# Antibody substitutions against an Oscillospiraceae nucleotidyltransferase

A leucine at the start of a helix, just after a glycine, marks this site on a nucleotidyltransferase from Oscillospiraceae. The binder is an antibody Fv, with heavy (HC) and light (LC) chains each numbered sequentially. All structures and outcomes here are computer predictions, and binding has not been measured.

Target: MSVYTTNEIADKVRPIAEAYGIDKVYLFGSYARGEATENSDIDFYVEFSKPLGLRYCSFFSDIEESVGKSVDIITKDGLYNPVTLSMNEPLIKRILEERKCIYE

Starting Fv: VH: QVQLVQSGAEVKKPGASVKVSCKASGYTYTGYGFGWFRQAPGQGLEWIGDIVPNFGLINYNEIFKGKATMTADTSTNTAYMELSSLRSEDTAVYYCSRAEGREGLHYWGQGTLVTVSS VL: DIQMTQRPDSLSASVGDRVTMSCKSSQSLLFELHDKNALTWYQQKPGQPPKLLIYWASTRASGVPDRFSGSGSGTDFTFTISSLQPEDIATYYCQNQLSAPITFGQGTKVEIK

Predicted starting complex, target first:
Amino acid sequence: MSVYTTNEIADKVRPIAEAYGIDKVYLFGSYARGEATENSDIDFYVEFSKPLGLRYCSFFSDIEESVGKSVDIITKDGLYNPVTLSMNEPLIKRILEERKCIYE
Amino acid sequence: QVQLVQSGAEVKKPGASVKVSCKASGYTYTGYGFGWFRQAPGQGLEWIGDIVPNFGLINYNEIFKGKATMTADTSTNTAYMELSSLRSEDTAVYYCSRAEGREGLHYWGQGTLVTVSS
Amino acid sequence: DIQMTQRPDSLSASVGDRVTMSCKSSQSLLFELHDKNALTWYQQKPGQPPKLLIYWASTRASGVPDRFSGSGSGTDFTFTISSLQPEDIATYYCQNQLSAPITFGQGTKVEIK
């Protein structure tokens, strides 16, 4: 599979994000840096205010199937979880430096 | 083949705490979460909450907030659920469960009987 | 919160009988993205954990016999055992798979006459 543009990813993600009530979706990692290759995973950072519950597996599956590539999904709640916050500080910094909003 | 193996039965006095474990095996990658449920004798199923360690998601049923604490150790693929301030009405079989993709709760642990008696 | 109500609470039938039971939700379980209802059916035999039988209202899980089926949409759902077998003695639960809090019906207990 070729390397997607940001707009192609945004178009695939939008109907899924709307259906699950996601507030914001950002790219980070190689796709956000413009360094993605055919083998690159797509890294997403997502924010939502309503709990997904057990639908998180369905959400992950819908995203991965839509883009046809391996994905990583990091949530705001997970990233800023007080128990793990100090361990997540390098990842937080990287996301804030790299992120590119593709849905809000 | 995916299997969920829970820790053994517990007998506790009122006011004590209990921690139930659930170890998943047969997975080749992460991204899956664990659901926790209980079933009092002769009763139906009650959702306690779920945890998705790789996404940092923890969702509690409102009636269990402050009562249940869920954690996970991703290095051992093991989920934990701790109940505090046990009362006799907490006597139940406690189940862990796990979804597969878009399916419902396909995988269930064998259950852990927690008996709270004075 | 989505409340799930099952009927009947219990039933008795003979081996070979067609058995049906209903599940009603207080809100629609339609997930519009997939145009499917997020309603799941489980079987629980005494002393065992629940076993998933049907998901998305009508999709049979892998390894589940053809005699088990589900139908319905919106708020009204039906579970059917086309030819009751002795090993089908169990309690059957429907579950809201659409949203938290996760809720189950109170169950329908199936016995052999």

Each trial is compared with the baseline, the best design so far.

## HC L57V

HC Leu57, in CDR-H2, rests against target Phe48, Tyr56 and Thr75. What does a shorter side chain do?

Predicted affinity holds steady. Valine reaches only Thr75, while HC Asn59 picks up target Pro51. The aromatic contacts seem dispensable here.

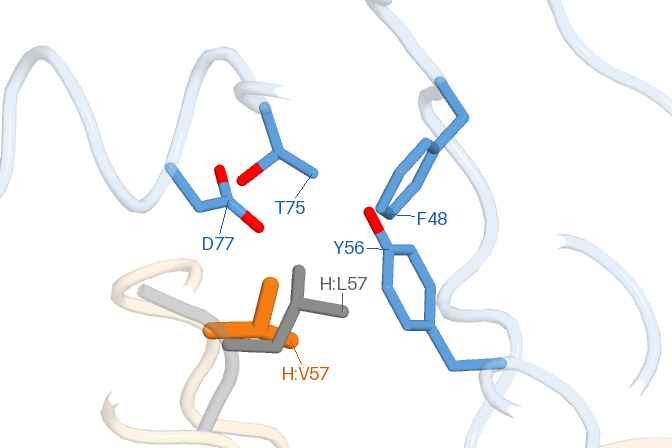
HC L57V near target Phe48, Tyr56 and Thr75, with the old side chain gray, the new one orange and the target blue. In every panel, a dashed line is a polar contact in that particular model; some don't hold up in repeat predictions, and the text doesn't count them.

## HC V52A+F55Y

In CDR-H2, Val52 grazes target Tyr56, while Phe55 lies against Tyr56, Phe60 and Ile73, its backbone hydrogen-bonded to Thr75. How does this pair fare?

No real change in affinity is expected. Ala52 has no steady contact. Tyr55 trades Ile73 for a backbone bond with target Gly78 and keeps the rest, probably because the ring survives.

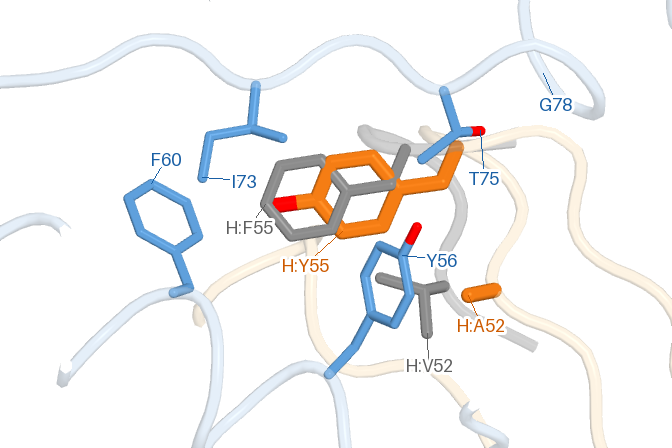
HC V52A+F55Y with target Tyr56, Phe60, Thr75 and Gly78.

## HC I51P+L57R

HC Ile51 has no steady target contact. What if it becomes proline while arginine replaces Leu57 beside target Phe48, Tyr56 and Thr75?

Predicted affinity is similar. Pro51 of the HC makes no contact, while Arg57 meets target Pro51 and forms a salt bridge with Asp77. This may offset lost packing, including that of HC Phe55 on target Phe60.

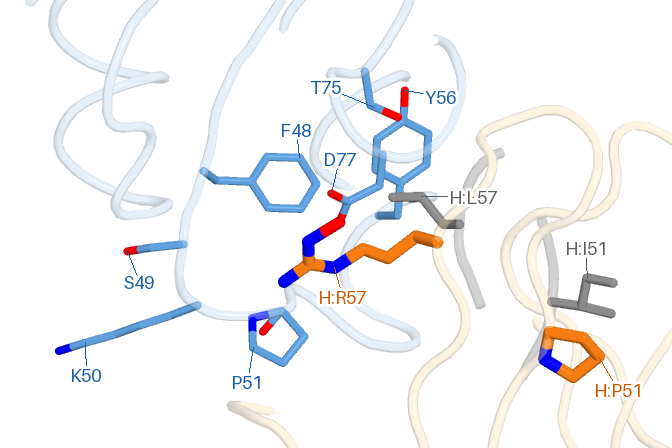
HC I51P+L57R with target Phe48, Pro51 and Asp77.

## HC G31S + LC L33A

HC Gly31 makes no steady contact, whereas LC Leu33, in CDR-L1, covers target Pro15, Ile16 and Ala19. What follows from changing both?

Predicted affinity decreases, and the complex cannot be modelled confidently. Less hydrophobic cover on that helix is a plausible cause, though neither substitution is tested alone.

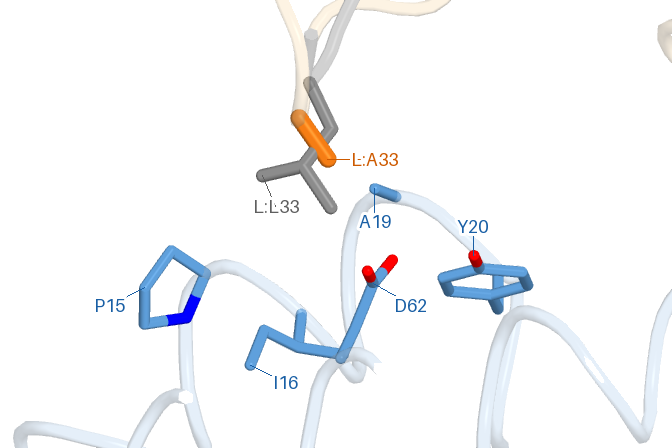
LC L33A beside target Pro15, Ile16 and Ala19.

## HC R102P + LC L33S

HC Arg102, in CDR-H3, contacts target Ser58, hydrogen-bonds to the Ser61 backbone and forms salt bridges with Asp62 and Glu65. How does proline fare here, with serine replacing LC Leu33 on the Pro15 helix?

The pair is expected to reduce affinity greatly, and no reliable binding arrangement emerges. Proline removes the charge and constrains the loop, while serine gives up hydrophobic surface. Either could be responsible.

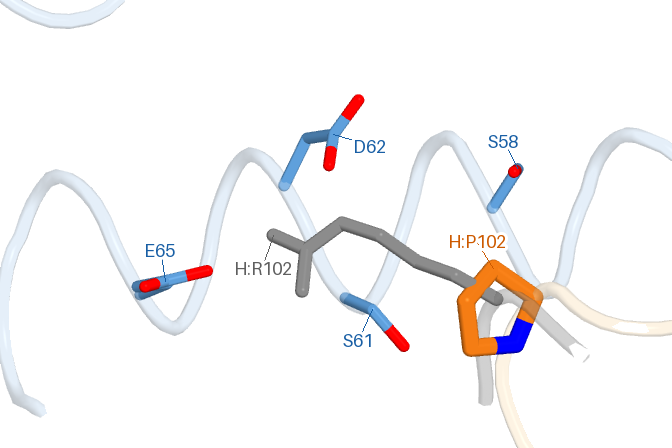
HC R102P beside target Ser58, Ser61, Asp62 and Glu65.

## HC V52F

HC Val52 only brushes target Tyr56. What does an aromatic ring do in its place?

Predicted affinity stays level, although Phe52 reaches target Gly53, Leu54, Tyr56 and Cys57. More contact evidently need not mean a better fit.

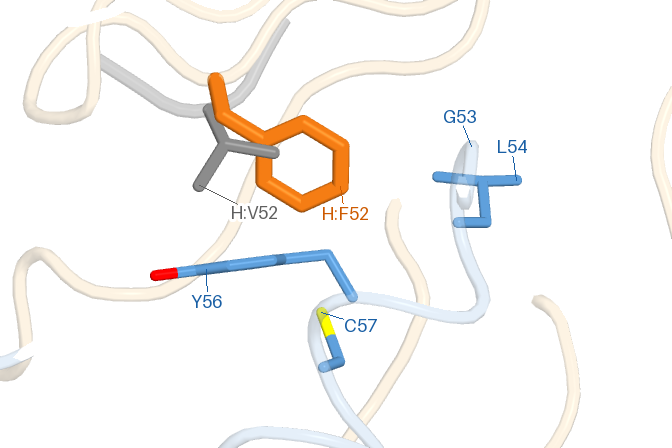
HC V52F with target Gly53, Leu54, Tyr56 and Cys57.

## HC V52N+G101D

HC Gly101, in CDR-H3, skims target Cys57, Ser58 and Ser61, as Val52 skims Tyr56. What if both turn polar?

Affinity is expected to remain much the same. Asn52 has no steady partner, while Asp101 touches target Cys57 and hydrogen-bonds to Ser61. That bond may merely repay the cost of shedding water.

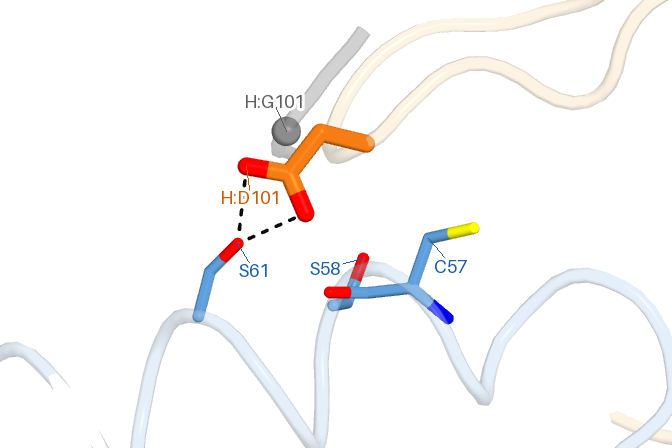
HC G101D with target Cys57, Ser58 and Ser61.

## LC F31Y

LC Phe31, in CDR-L1, sits against target Ala19 and Tyr20. What difference does a hydroxyl make?

Predicted affinity decreases sharply, with no trustworthy model of the complex. The hydroxyl may be hard to accommodate in this particular baseline, but no contacts are available to show why.

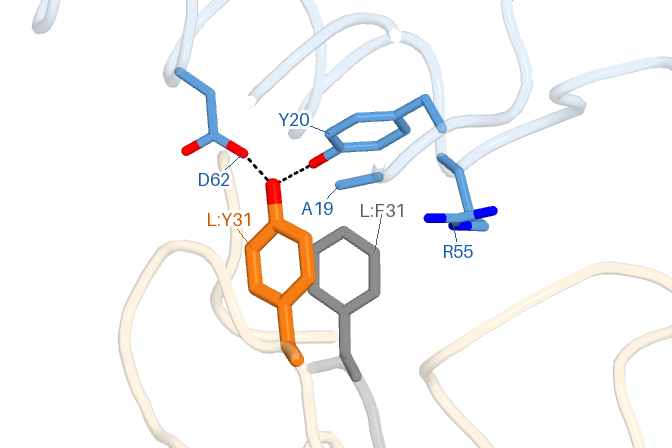
LC F31Y beside target Ala19 and Tyr20.

## HC D50E + LC L98N

HC Asp50, in CDR-H2, touches target Gly53 and Leu54, and the backbone of LC Leu98, in CDR-L3, hydrogen-bonds to target Arg55. How do glutamate and asparagine compare?

Predicted affinity barely moves. Glu50 leaves Leu54 but bonds to the Gly53 backbone. Asn98 retains the Arg55 bond, presumably because it needs no particular side chain.

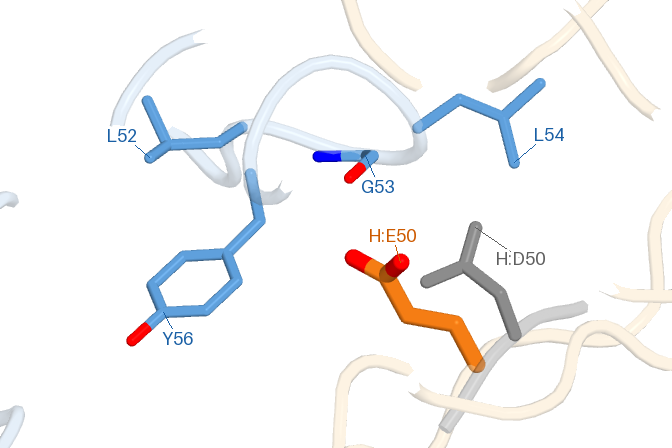
HC D50E with target Gly53 and Leu54.

## HC L57Y + LC L98I

What if tyrosine replaces HC Leu57, against target Phe48, Tyr56 and Thr75, and isoleucine replaces LC Leu98, bonded to target Arg55?

The expected effect on affinity is negligible. Tyr57 leaves Tyr56 and bonds to the target Gly53 backbone, while HC Phe55 loses its Thr75 bond, perhaps an even trade. Ile98 keeps the Arg55 bond.

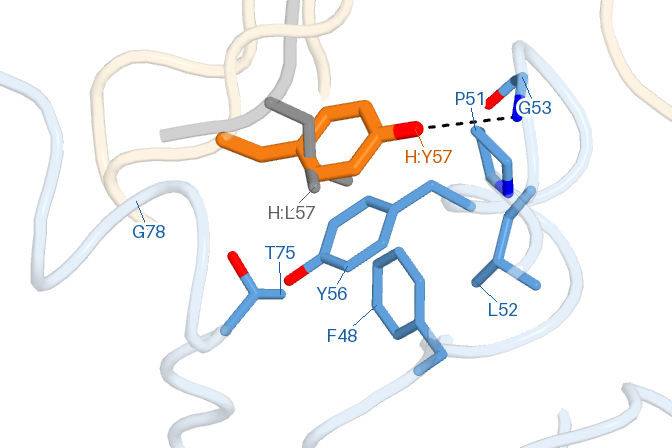
HC L57Y with target Phe48, Gly53, Tyr56 and Thr75.

## HC V52L

HC Val52 is just within reach of target Tyr56. How does leucine fare?

It is expected to enhance affinity and joins the baseline. Leu52 nestles against target Leu54 and Tyr56, HC Ala99 also meets Leu54, and HC Gly101 gains a backbone bond with target Ser58. Leucine probably combines reach with a shape that suits this hydrophobic spot better than a flat ring does.

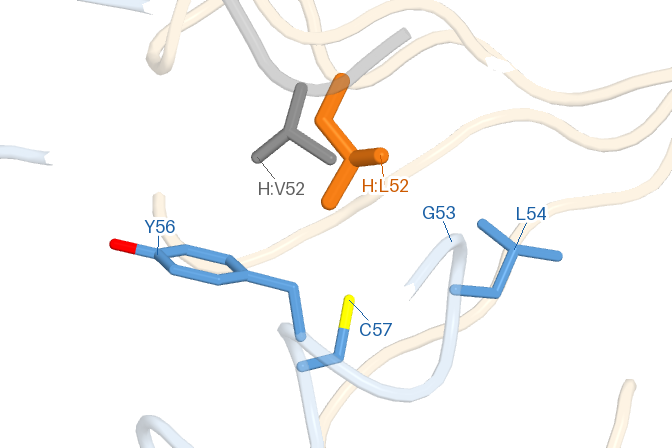
HC V52L with target Leu54 and Tyr56.

## HC G35F

HC Gly35, in CDR-H1, makes glancing contact with target Leu54. What happens when it gains a large side chain?

Predicted affinity decreases. Phe35 presses on target Gly53 and Leu54, and HC Leu105 and LC Gln97 now meet Leu54. However, HC Asp50 and Ala99 lose their contacts there, suggesting that the ring displaces a better arrangement.

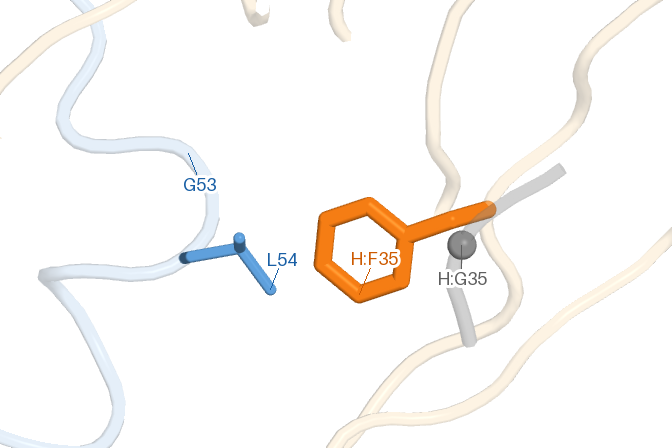
HC G35F with target Gly53 and Leu54.

## HC H106Q + LC L30Y

Neither HC His106, in CDR-H3, nor LC Leu30, in CDR-L1, touches the target steadily. What comes of replacing them?

Predicted affinity increases, and both substitutions are kept. Neither new residue makes steady contact, and LC Leu33 loses target Pro15. The contacts do not explain the gain, nor can it be assigned to either substitution.

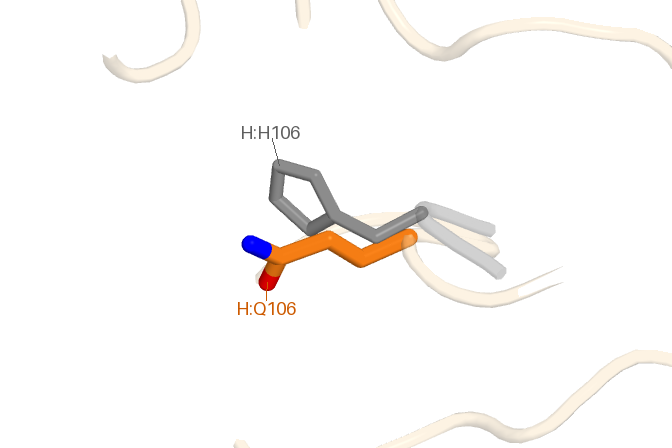
HC H106Q, with no target residue near enough to draw.

## LC P101T

LC Pro101, in CDR-L3, has no steady partner on the target. What does threonine do?

This substitution is expected to enhance affinity and enters the baseline. Thr101 also stays clear, but LC Ala100 gains target Leu52, LC Leu33 regains Pro15, and HC Leu57 reaches Asp77. LC Phe31 and Ile102 lose target Arg55 and Leu54, respectively. Removing the rigid proline may let the loop settle differently.

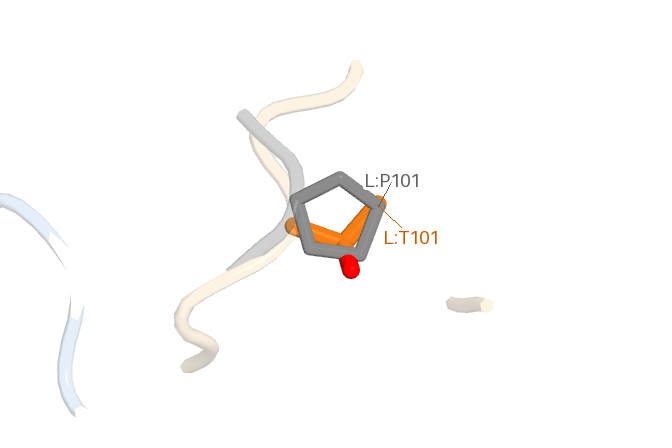
LC P101T, with no target residue near enough to draw.

## HC R102Y + LC F31Y

HC Arg102 touches target Ser58 and Ser61 and pairs with Asp62 and Glu65, while LC Phe31 meets target Ala19 and Tyr20. What if both become tyrosine?

Predicted affinity is essentially unchanged. Tyr102 keeps the serine contacts and hydrogen-bonds to both acids, apparently standing in for the salt bridges. Tyr31 leaves Ala19 but bonds to Tyr20. Its earlier predicted penalty thus seems to depend on context, whether R102Y or the newer baseline.

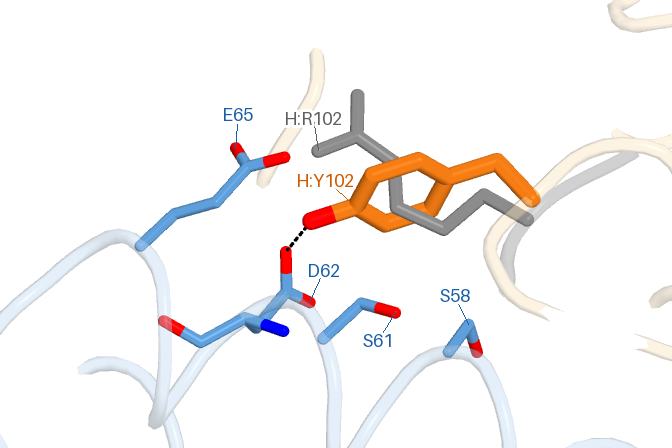
HC R102Y with target Ser58, Ser61, Asp62 and Glu65.

## HC F34Y+L52Y

HC Phe34, in CDR-H1, grazes target Leu54, and HC Leu52 lies against Leu54 and Tyr56. How do tyrosines fare here?

The pair is expected to reduce affinity. Tyr34 makes no steady contact. Tyr52 leaves Tyr56, touches Cys57 and bonds to the Gly53 and Leu54 backbones. As with G35F, HC Asp50 and Ala99 lose their contacts, hinting at crowding, though either substitution could contribute.

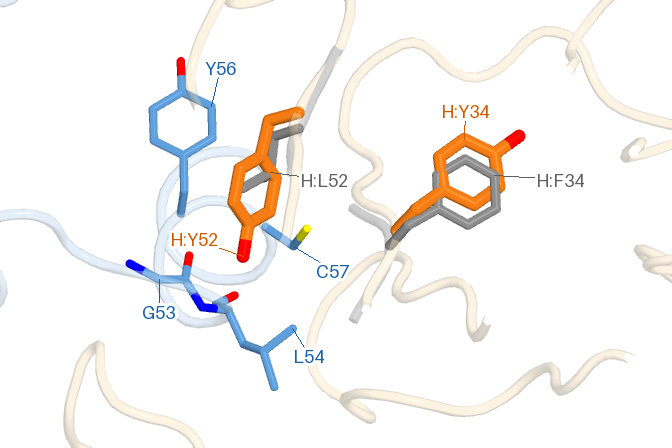
HC F34Y+L52Y with target Gly53, Leu54, Tyr56 and Cys57.

## What the target wants

The best design carries HC V52L+H106Q and LC L30Y+P101T. Its interface is modelled confidently, and its predicted affinity is far above that of the start.

Final Fv: VH: QVQLVQSGAEVKKPGASVKVSCKASGYTYTGYGFGWFRQAPGQGLEWIGDILPNFGLINYNEIFKGKATMTADTSTNTAYMELSSLRSEDTAVYYCSRAEGREGLQYWGQGTLVTVSS VL: DIQMTQRPDSLSASVGDRVTMSCKSSQSLYFELHDKNALTWYQQKPGQPPKLLIYWASTRASGVPDRFSGSGSGTDFTFTISSLQPEDIATYYCQNQLSATITFGQGTKVEIK

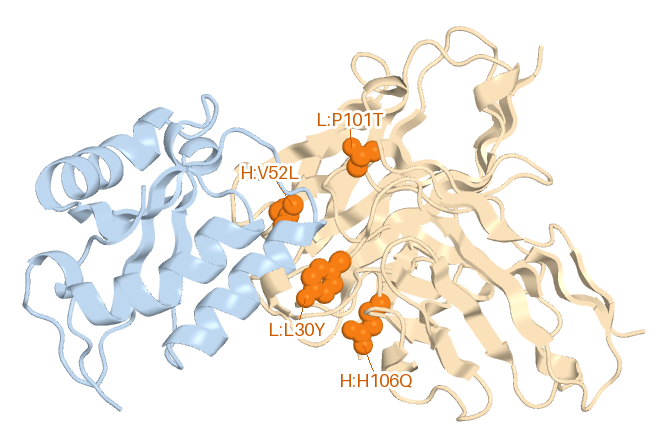
The final complex, with the target pale blue, the binder pale orange and the changed side chains as orange spheres.

The predictions favor leucine at HC 52 against target Leu54 and Tyr56, with HC Asp50 and Ala99 alongside and glycine at HC 35. They support an aromatic ring at HC 55 over target Tyr56 and Phe60, and arginine, or possibly tyrosine, at HC 102 facing Asp62 and Glu65. On the helix spanning target Pro15 to Tyr20, LC Phe31 and Leu33 remain the safest choices.

HC 57 and LC 98 appear tolerant, the latter bonding through its backbone. Away from direct contact, the predictions favor threonine at LC 101 and the pairing of HC Gln106 with LC Tyr30. They argue against crowding target Leu54 and, less certainly because those substitutions came in pairs, against shrinking LC Leu33 or placing proline at HC 102.